Engineer: An arginine on a strand of the target, a DUF6566 domain-containing protein from Burkholderiaceae, meets both a tyrosine and an aspartate of our antibody Fv.

The target: MKTIRYRGYDIQPDCPYFDDIRRWGVRCLIRRSGHDGPQPEPATSQEFFGTEQEAIAAGIECARAMIDGHLDRGTGALVNLERF

The starting design: VH: QVQLQQSDAELVKPGASVKISCKASGYIFIYLYMHWAKQKPEQGLEWIGYISPFSGKTKYNEKFKGKATLTADKSSSTAYMQLNSLTSEDSAVYFCKRESGDHWGQGTTLTVSS VL: DIQMTQSPASLSVSVGETVTITCRASENIFNSLAWYQQKQGKSPQLLVYAANKLFDGVPSRFSGSGSGTQYSLKINSLQSEDFGSYYCQHDYDYPYTFGGGTRLEIK

Predicted starting complex, target first:
Amino acid sequence: MKTIRYRGYDIQPDCPYFDDIRRWGVRCLIRRSGHDGPQPEPATSQEFFGTEQEAIAAGIECARAMIDGHLDRGTGALVNLERF
Amino acid sequence: QVQLQQSDAELVKPGASVKISCKASGYIFIYLYMHWAKQKPEQGLEWIGYISPFSGKTKYNEKFKGKATLTADKSSSTAYMQLNSLTSEDSAVYFCKRESGDHWGQGTTLTVSS
Amino acid sequence: DIQMTQSPASLSVSVGETVTITCRASENIFNSLAWYQQKQGKSPQLLVYAANKLFDGVPSRFSGSGSGTQYSLKINSLQSEDFGSYYCQHDYDYPYTFGGGTRLEIK
């Protein structure tokens, strides 16, 4: 899946498929744009979807909300990717 | 091949409204925000806002709140921008632009003539 | 809002010359900056993203640099197809403001 750049971060969809419930879970990996090295931070939710496309769309939205929270309010786990 | 096809040029009277369309193809429409920009020859480019085609979430440049309304139709893979209460200051070329990559619509020229 | 001050507003130069265009942000934008080229009557085209990453297919005579509040686009050995307008834009915080533009003209 192609990465998406948002507010200085790269979002990579990484949605798992769960055979037991035949549904896609919601997960994206977030990295600082232009940085190779630190382990990415996951963006996840408790939702499941019947199609991969829906799960990916929800994951991207979840990742954007996490980036917004970090940049606008200083909250969340993206401090682990902080620039210095 | 990613393509953003915008609706044709509009000539309208002051006080009217117009709805500009941007039809997307070549990618999955609900994955990416659609952004809109205004360009007047003497003022350069201005960012208007975005819409999420997945959730309908929007964000507007404060300058365009009340002027512009962004919508999207998943079934037709089409984003829309409605401009209200038109004045000569709204005469410009308007672009849609997909978030991520270098994909712009061809532009829609709006002329508001008194 | 973050203001982008772009300079110069216009430039008259000859083919083969080297050009530098600058953008200054009113606050730190953490390399969240793009450069666009626009030919008259056309939509903008991306040259550089993330301050210094060359977009796929863009000739290597273009380069971006800078950090913090100060950013530059450099064009080495200008070609005839490089004339047109250039804009910077940040994507760090809303609204995503553009610089005022630089018109690059043939001398």

Numbering is sequential along each chain. How do they fit together?

Analyst: All structures and binding effects here are computed predictions, not laboratory measurements. That arginine is target Arg5, which faces the light chain, as does target Arg7. Both chains reach target Tyr6 between them, and the heavy chain covers a target helix from Gln53 to Asp68.

Engineer: What happens with heavy-chain L32I and Y33K plus light-chain Y49N?

Analyst: They come out far behind the start in the prediction. The original residues rest against target Ile4, Tyr6, Arg64 and Arg5. The variant cannot be placed reliably, so no single mutation takes the blame.

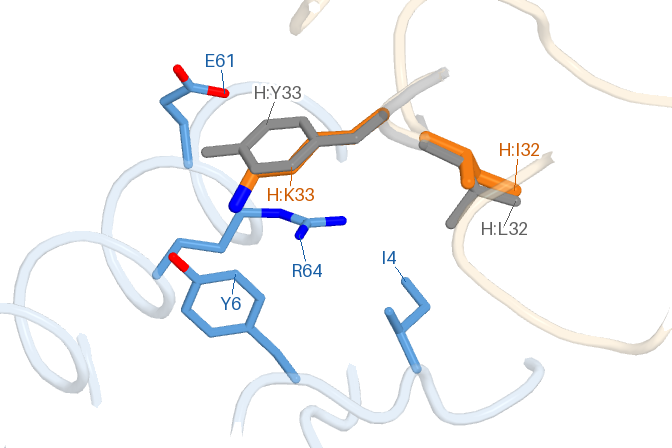
Heavy-chain Y33K and L32I, overlaid on the starting pose near target Ile4, Tyr6, Glu61 and Arg64, with old side chains gray, new ones orange and target residues blue. Each close-up shows one of several predicted models, with close polar atoms joined by dashes; the text counts only contacts that most of the models share.

Engineer: And heavy-chain Y31V with light-chain F30D?

Analyst: Predicted affinity is about unchanged, so the start remains the working design. Valine keeps target Ile56 and Ala57 but gives up Met1, Gln53 and Ile60. The aspartate swaps a backbone hydrogen bond to target Arg32 for a salt bridge, which may compensate.

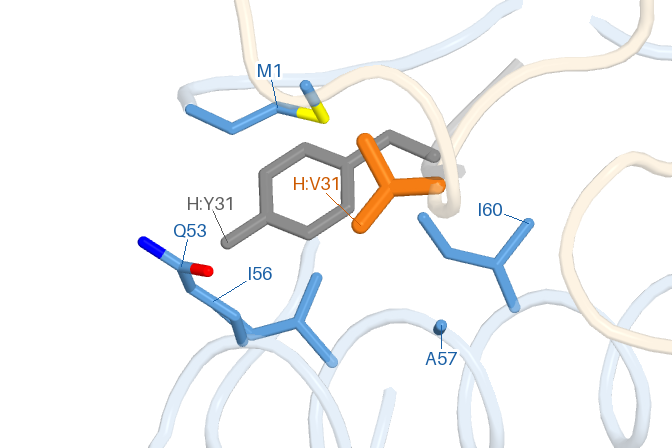
Heavy-chain Y31V beside target Met1, Gln53, Ile56, Ala57 and Ile60.

Engineer: How about heavy-chain I30W with light-chain Y94D?

Analyst: Predicted affinity decreases sharply. In the working design, the isoleucine touches target Ala57 and the tyrosine hydrogen-bonds to target Tyr6. Added bulk or charge could disturb these contacts, but the variant's pose is too uncertain to tell.

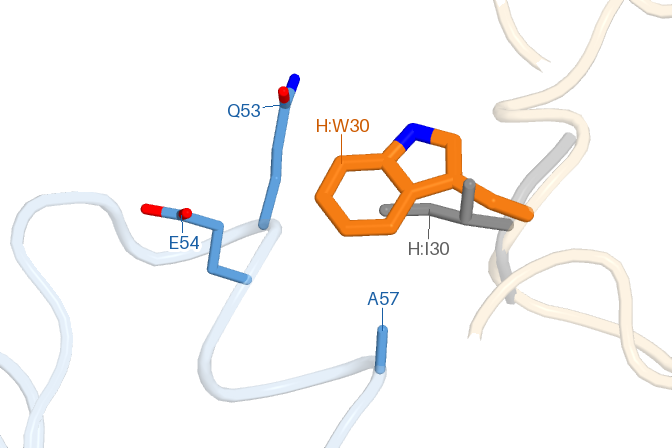
Heavy-chain I30W near target Gln53, Glu54 and Ala57.

Engineer: What of heavy-chain I30V with light-chain N31Y?

Analyst: That pair comes out behind in the prediction. The shorter valine only grazes target Ala57, while light-chain position 31 has no stable contact before or after. Looser packing on the helix is the likelier cause.

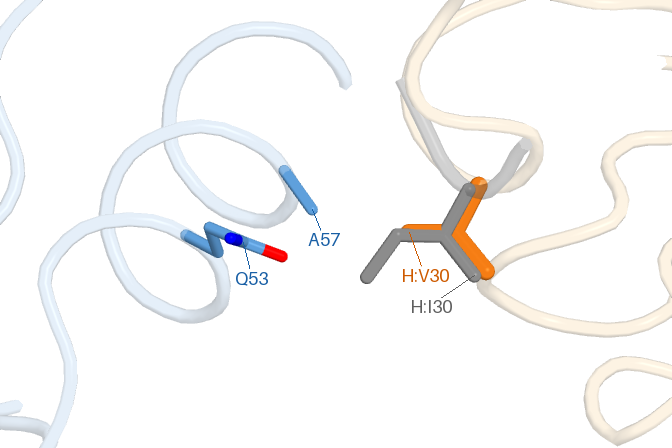
Heavy-chain I30V near target Gln53 and Ala57.

Engineer: And heavy-chain Y31G and S52D?

Analyst: Predicted affinity decreases greatly, and no dependable pose emerges. Glycine removes the ring lying across the target helix, and aspartate puts an acid where serine hydrogen-bonds to target Glu61. Either could hurt.

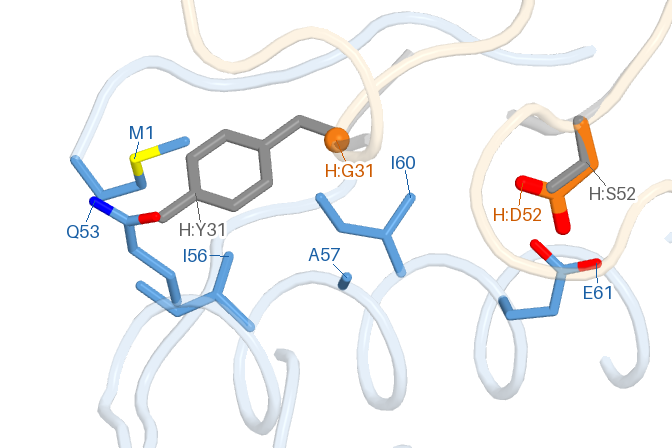
Heavy-chain Y31G and S52D, overlaid on the starting pose near target Ile56, Ile60 and Glu61.

Engineer: What does light-chain D91E do?

Analyst: It comes out far ahead in the prediction and becomes the working design. The aspartate's salt bridge to target Arg5 disappears, and glutamate merely brushes target Arg7. However, new hydrogen bonds involving backbone atoms link heavy-chain Tyr31 to target Arg64, heavy-chain Ser100 to target Arg5, and light-chain Ser32 to target Gly8. The longer acid may let both chains settle more favorably.

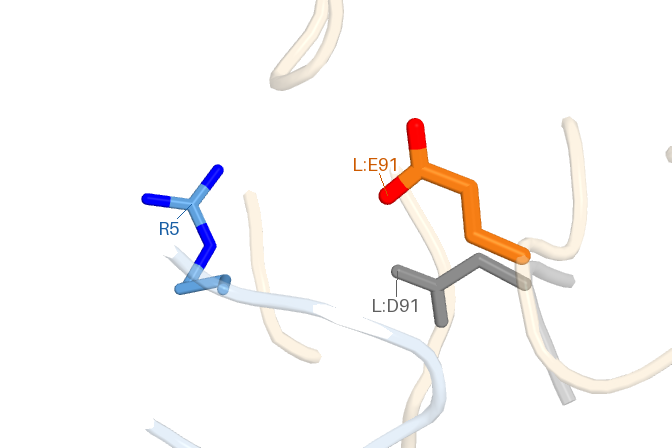
Light-chain D91E beside target Arg5.

Engineer: On that background, what about heavy-chain Y33D?

Analyst: There is a large decrease in predicted affinity. Tyrosine lies against target Tyr6 and Arg64. Aspartate forms a salt bridge with that arginine but sits close to target Glu61, so repulsion probably outweighs the attraction.

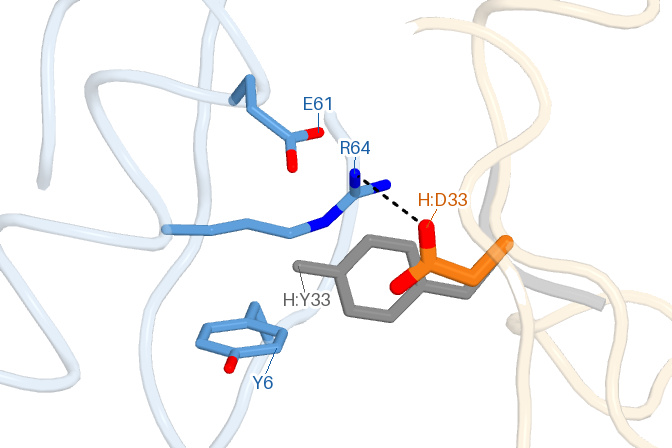
Heavy-chain Y33D among target Tyr6, Glu61 and Arg64.

Engineer: And heavy-chain Y31L and F54Y with light-chain Y49N?

Analyst: They come out level in the prediction and are not kept. Leucine retains most of the ring's contacts, the new tyrosine loses target Ala58, and asparagine adds a hydrogen bond to target Arg5. Heavy-chain Ser52 and Ser55 lose their bonds to target Glu61, so gains and losses may cancel.

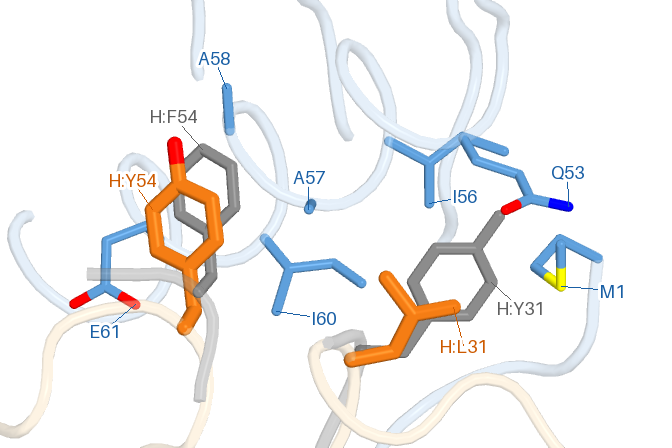
Heavy-chain Y31L and F54Y along target Ile56, Ala57, Ala58, Ile60 and Glu61.

Engineer: How does light-chain S32D fare?

Analyst: Predicted affinity holds about steady, so serine stays. Its hydrogen bond to the target Gly8 backbone gives way to faint contact with target Arg7 and Gly8, and the new charge finds no salt bridge.

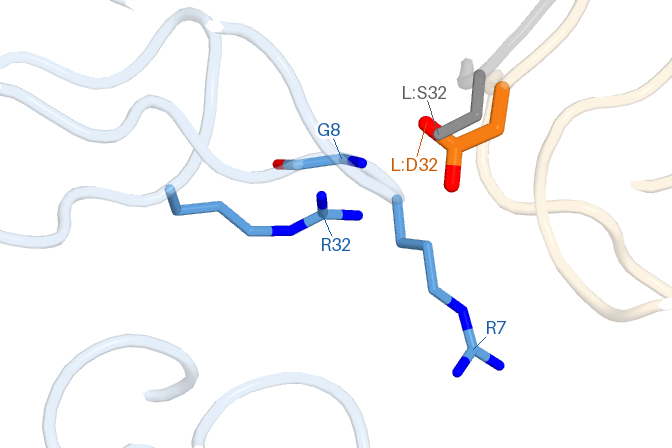
Light-chain S32D near target Arg7, Gly8 and Arg32.

Engineer: What about heavy-chain Y31G and S52I with light-chain Y96L?

Analyst: This round comes out far behind in the prediction, without a trustworthy pose. Light-chain Tyr96 only skims target Tyr6 and Arg7, so suspicion falls more on removing the heavy-chain ring from the helix and the serine hydroxyl from beside target Glu61.

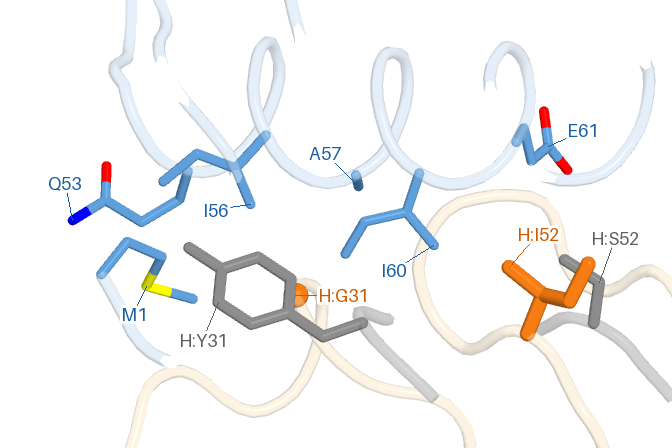
Heavy-chain Y31G and S52I near target Ile56, Ala57, Ile60 and Glu61.

Engineer: And heavy-chain Y31F with light-chain F30Y?

Analyst: Predicted affinity decreases. Phenylalanine preserves the heavy-chain tyrosine's contacts, and either light-chain ring only brushes target Arg32. The contacts do not explain this result.

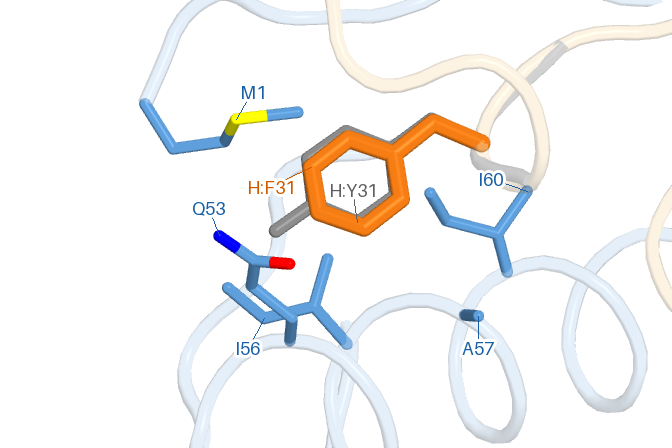
Heavy-chain Y31F beside target Met1, Gln53, Ile56, Ala57 and Ile60.

Engineer: What comes of heavy-chain Y31V with light-chain Y94F?

Analyst: The prediction is roughly a tie, and the working design stands. Valine loses target Gln53, Ile60 and Arg64, while phenylalanine trades a hydrogen bond to target Tyr6 for packing against target Arg7. New contacts elsewhere, including heavy-chain Phe54 with target Phe49, may make up the difference.

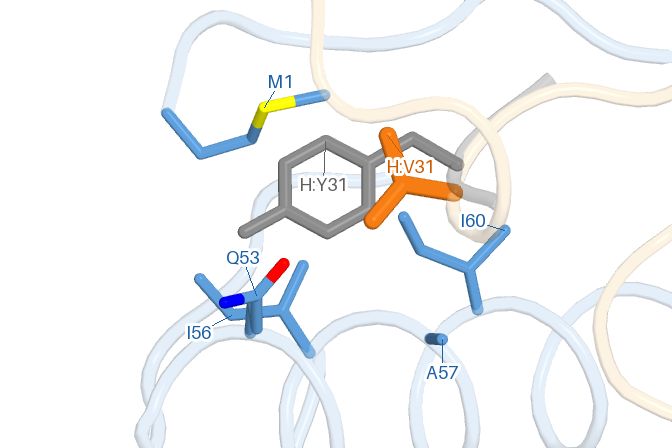
Heavy-chain Y31V with target Met1, Gln53, Ile56, Ala57 and Ile60.

Engineer: And heavy-chain I30Y alone?

Analyst: It comes out behind in the prediction. Tyrosine still meets target Ala57, but heavy-chain Ser52 and Ser55 let go of target Glu61. Despite some new contacts elsewhere, the larger ring may shift the neighboring loop unfavorably.

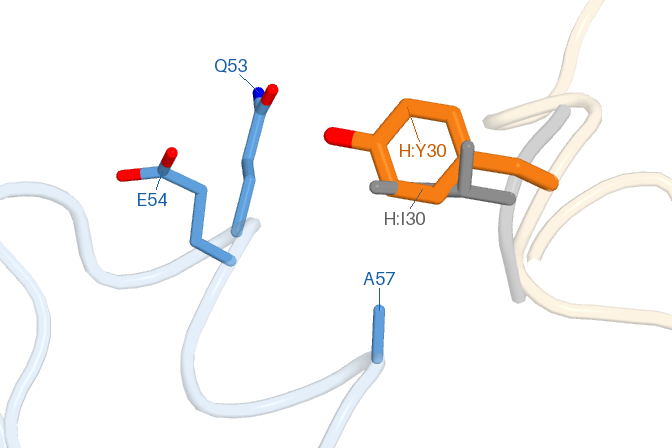
Heavy-chain I30Y near target Gln53, Glu54 and Ala57.

Engineer: How about heavy-chain S100N with light-chain S32D?

Analyst: Predicted affinity increases, and both join the working design. Where heavy-chain serine bonds to target Arg5 through its own backbone, asparagine packs against that arginine and hydrogen-bonds to the arginine's backbone. The aspartate leans on target Arg7 and keeps the bond to target Gly8. Since S32D alone changes little, the gain probably comes from asparagine or the pairing.

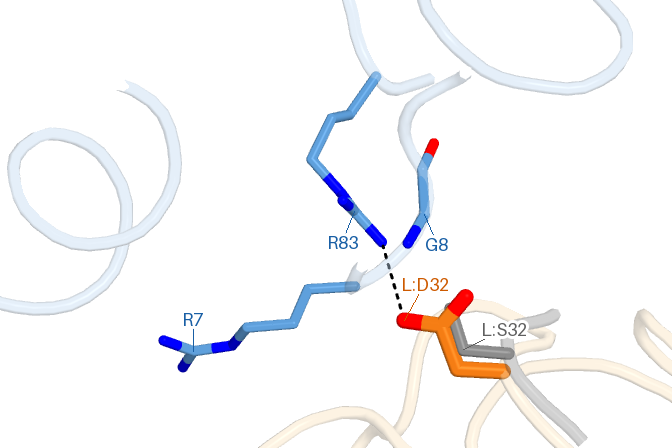
Light-chain S32D near target Arg7, Gly8 and Arg83.

Engineer: What do heavy-chain S52R and E99D do?

Analyst: They come out far behind in the prediction. Arginine touches target Glu61 without the serine's hydrogen bond, and the shorter acid still pairs with target Arg64. Heavy-chain Lys57 loses its salt bridge to target Asp68, and heavy-chain Tyr31 its bond to target Arg64, suggesting a shifted fit along the helix.

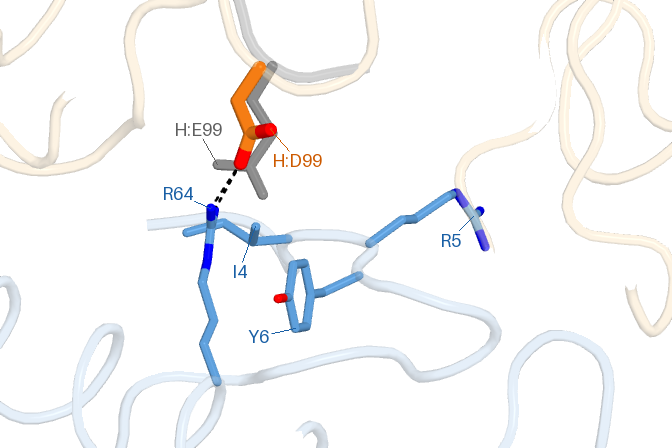
Heavy-chain E99D among target Ile4, Arg5, Tyr6 and Arg64.

Engineer: And heavy-chain Y31V and N100D with light-chain D93G?

Analyst: Predicted affinity decreases steeply. Valine covers less helix, aspartate loses the asparagine's hold on target Arg5, and glycine removes the salt bridge to target Arg7. Y31V appears in two level rounds, which casts suspicion on the other mutations without separating them.

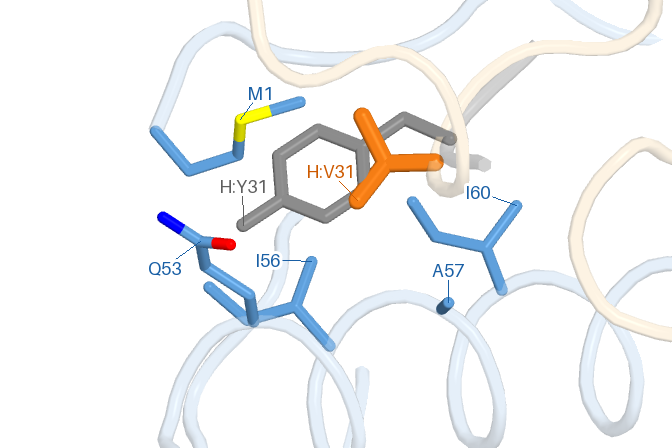
Heavy-chain Y31V near target Met1, Gln53, Ile56, Ala57 and Ile60.

Engineer: What of heavy-chain Y33V with light-chain D32T and Y96Q?

Analyst: The trio comes out ahead in the prediction and is carried forward. Valine keeps target Arg64 but loses Tyr6, threonine keeps target Arg7 but loses Gly8, and glutamine gives up the tyrosine's faint contacts. The benefit may be indirect: heavy-chain Glu99 now reaches target Ile4, and heavy-chain Asn100 adds a backbone hydrogen bond to target Arg5. No one mutation can be credited.

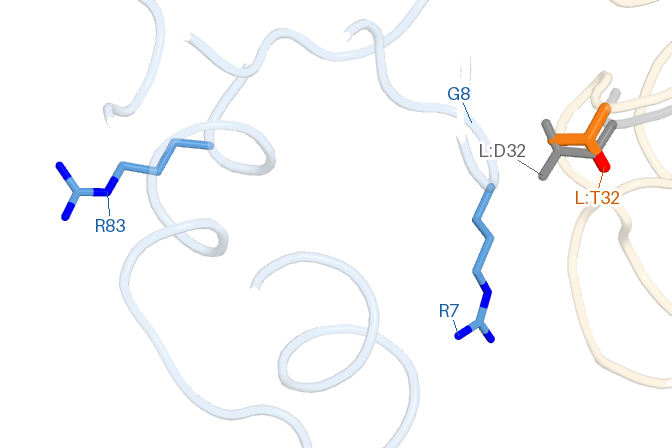
Light-chain D32T near target Arg7, Gly8 and Arg83.

Engineer: And heavy-chain I30K and L32A with light-chain D56T?

Analyst: A large decrease in predicted affinity follows, with no reliable placement. The heavy-chain mutations alter hydrophobic partners of target Ala57 and Ile4, which plausibly matter more than the aspartate's glancing contact with target Lys2.

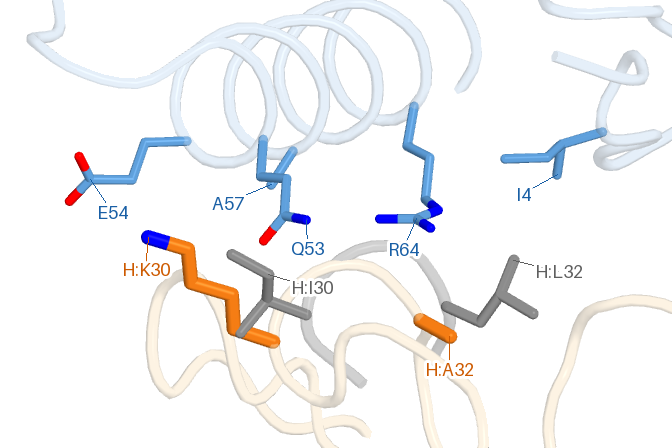
Heavy-chain I30K and L32A, overlaid on the working design's pose near target Ile4, Gln53 and Ala57.

Engineer: Which design leads overall?

Analyst: The one with heavy-chain Y33V and S100N and light-chain S32T, D91E and Y96Q. It comes out far ahead of the start in the prediction, with a confidently modelled interface.

Its sequence: VH: QVQLQQSDAELVKPGASVKISCKASGYIFIYLVMHWAKQKPEQGLEWIGYISPFSGKTKYNEKFKGKATLTADKSSSTAYMQLNSLTSEDSAVYFCKRENGDHWGQGTTLTVSS VL: DIQMTQSPASLSVSVGETVTITCRASENIFNTLAWYQQKQGKSPQLLVYAANKLFDGVPSRFSGSGSGTQYSLKINSLQSEDFGSYYCQHEYDYPQTFGGGTRLEIK

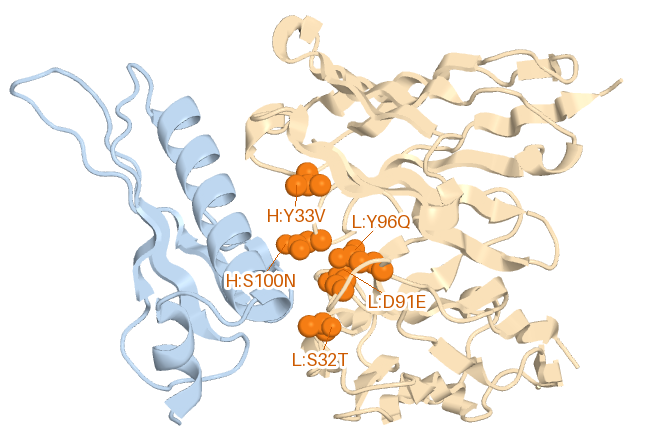
The whole final complex, target pale blue and binder pale orange, with side chains that differ from the start as orange spheres.

Engineer: So what does this target want from a binder?

Analyst: Around the strand, the predictions favor acids and hydrogen-bonding groups. Light-chain Glu91 is the clearest single gain and forms a salt bridge with target Arg5 in the final model. Heavy-chain Asn100 holds that same arginine, while light-chain Asp93 pairs with target Arg7.

For packing, they favor heavy-chain Ile30 against target Ala57, heavy-chain Leu32 against target Ile4, and heavy-chain Tyr31 and Phe54 across the helix. Leucine or valine at heavy-chain position 31 is tolerated in some combinations. The helix's charges take polar partners: heavy-chain Ser52 and Ser55 for target Glu61, heavy-chain Glu99 for target Arg64, and heavy-chain Lys57 for target Asp68.

At heavy-chain position 33, near target Glu61, the predictions prefer uncharged valine or tyrosine to aspartate, and at heavy-chain position 30 they prefer isoleucine to tyrosine. They also disfavor glycine at heavy-chain position 31 and replacements of heavy-chain Leu32 or Ser52, though that evidence comes only from combined mutations.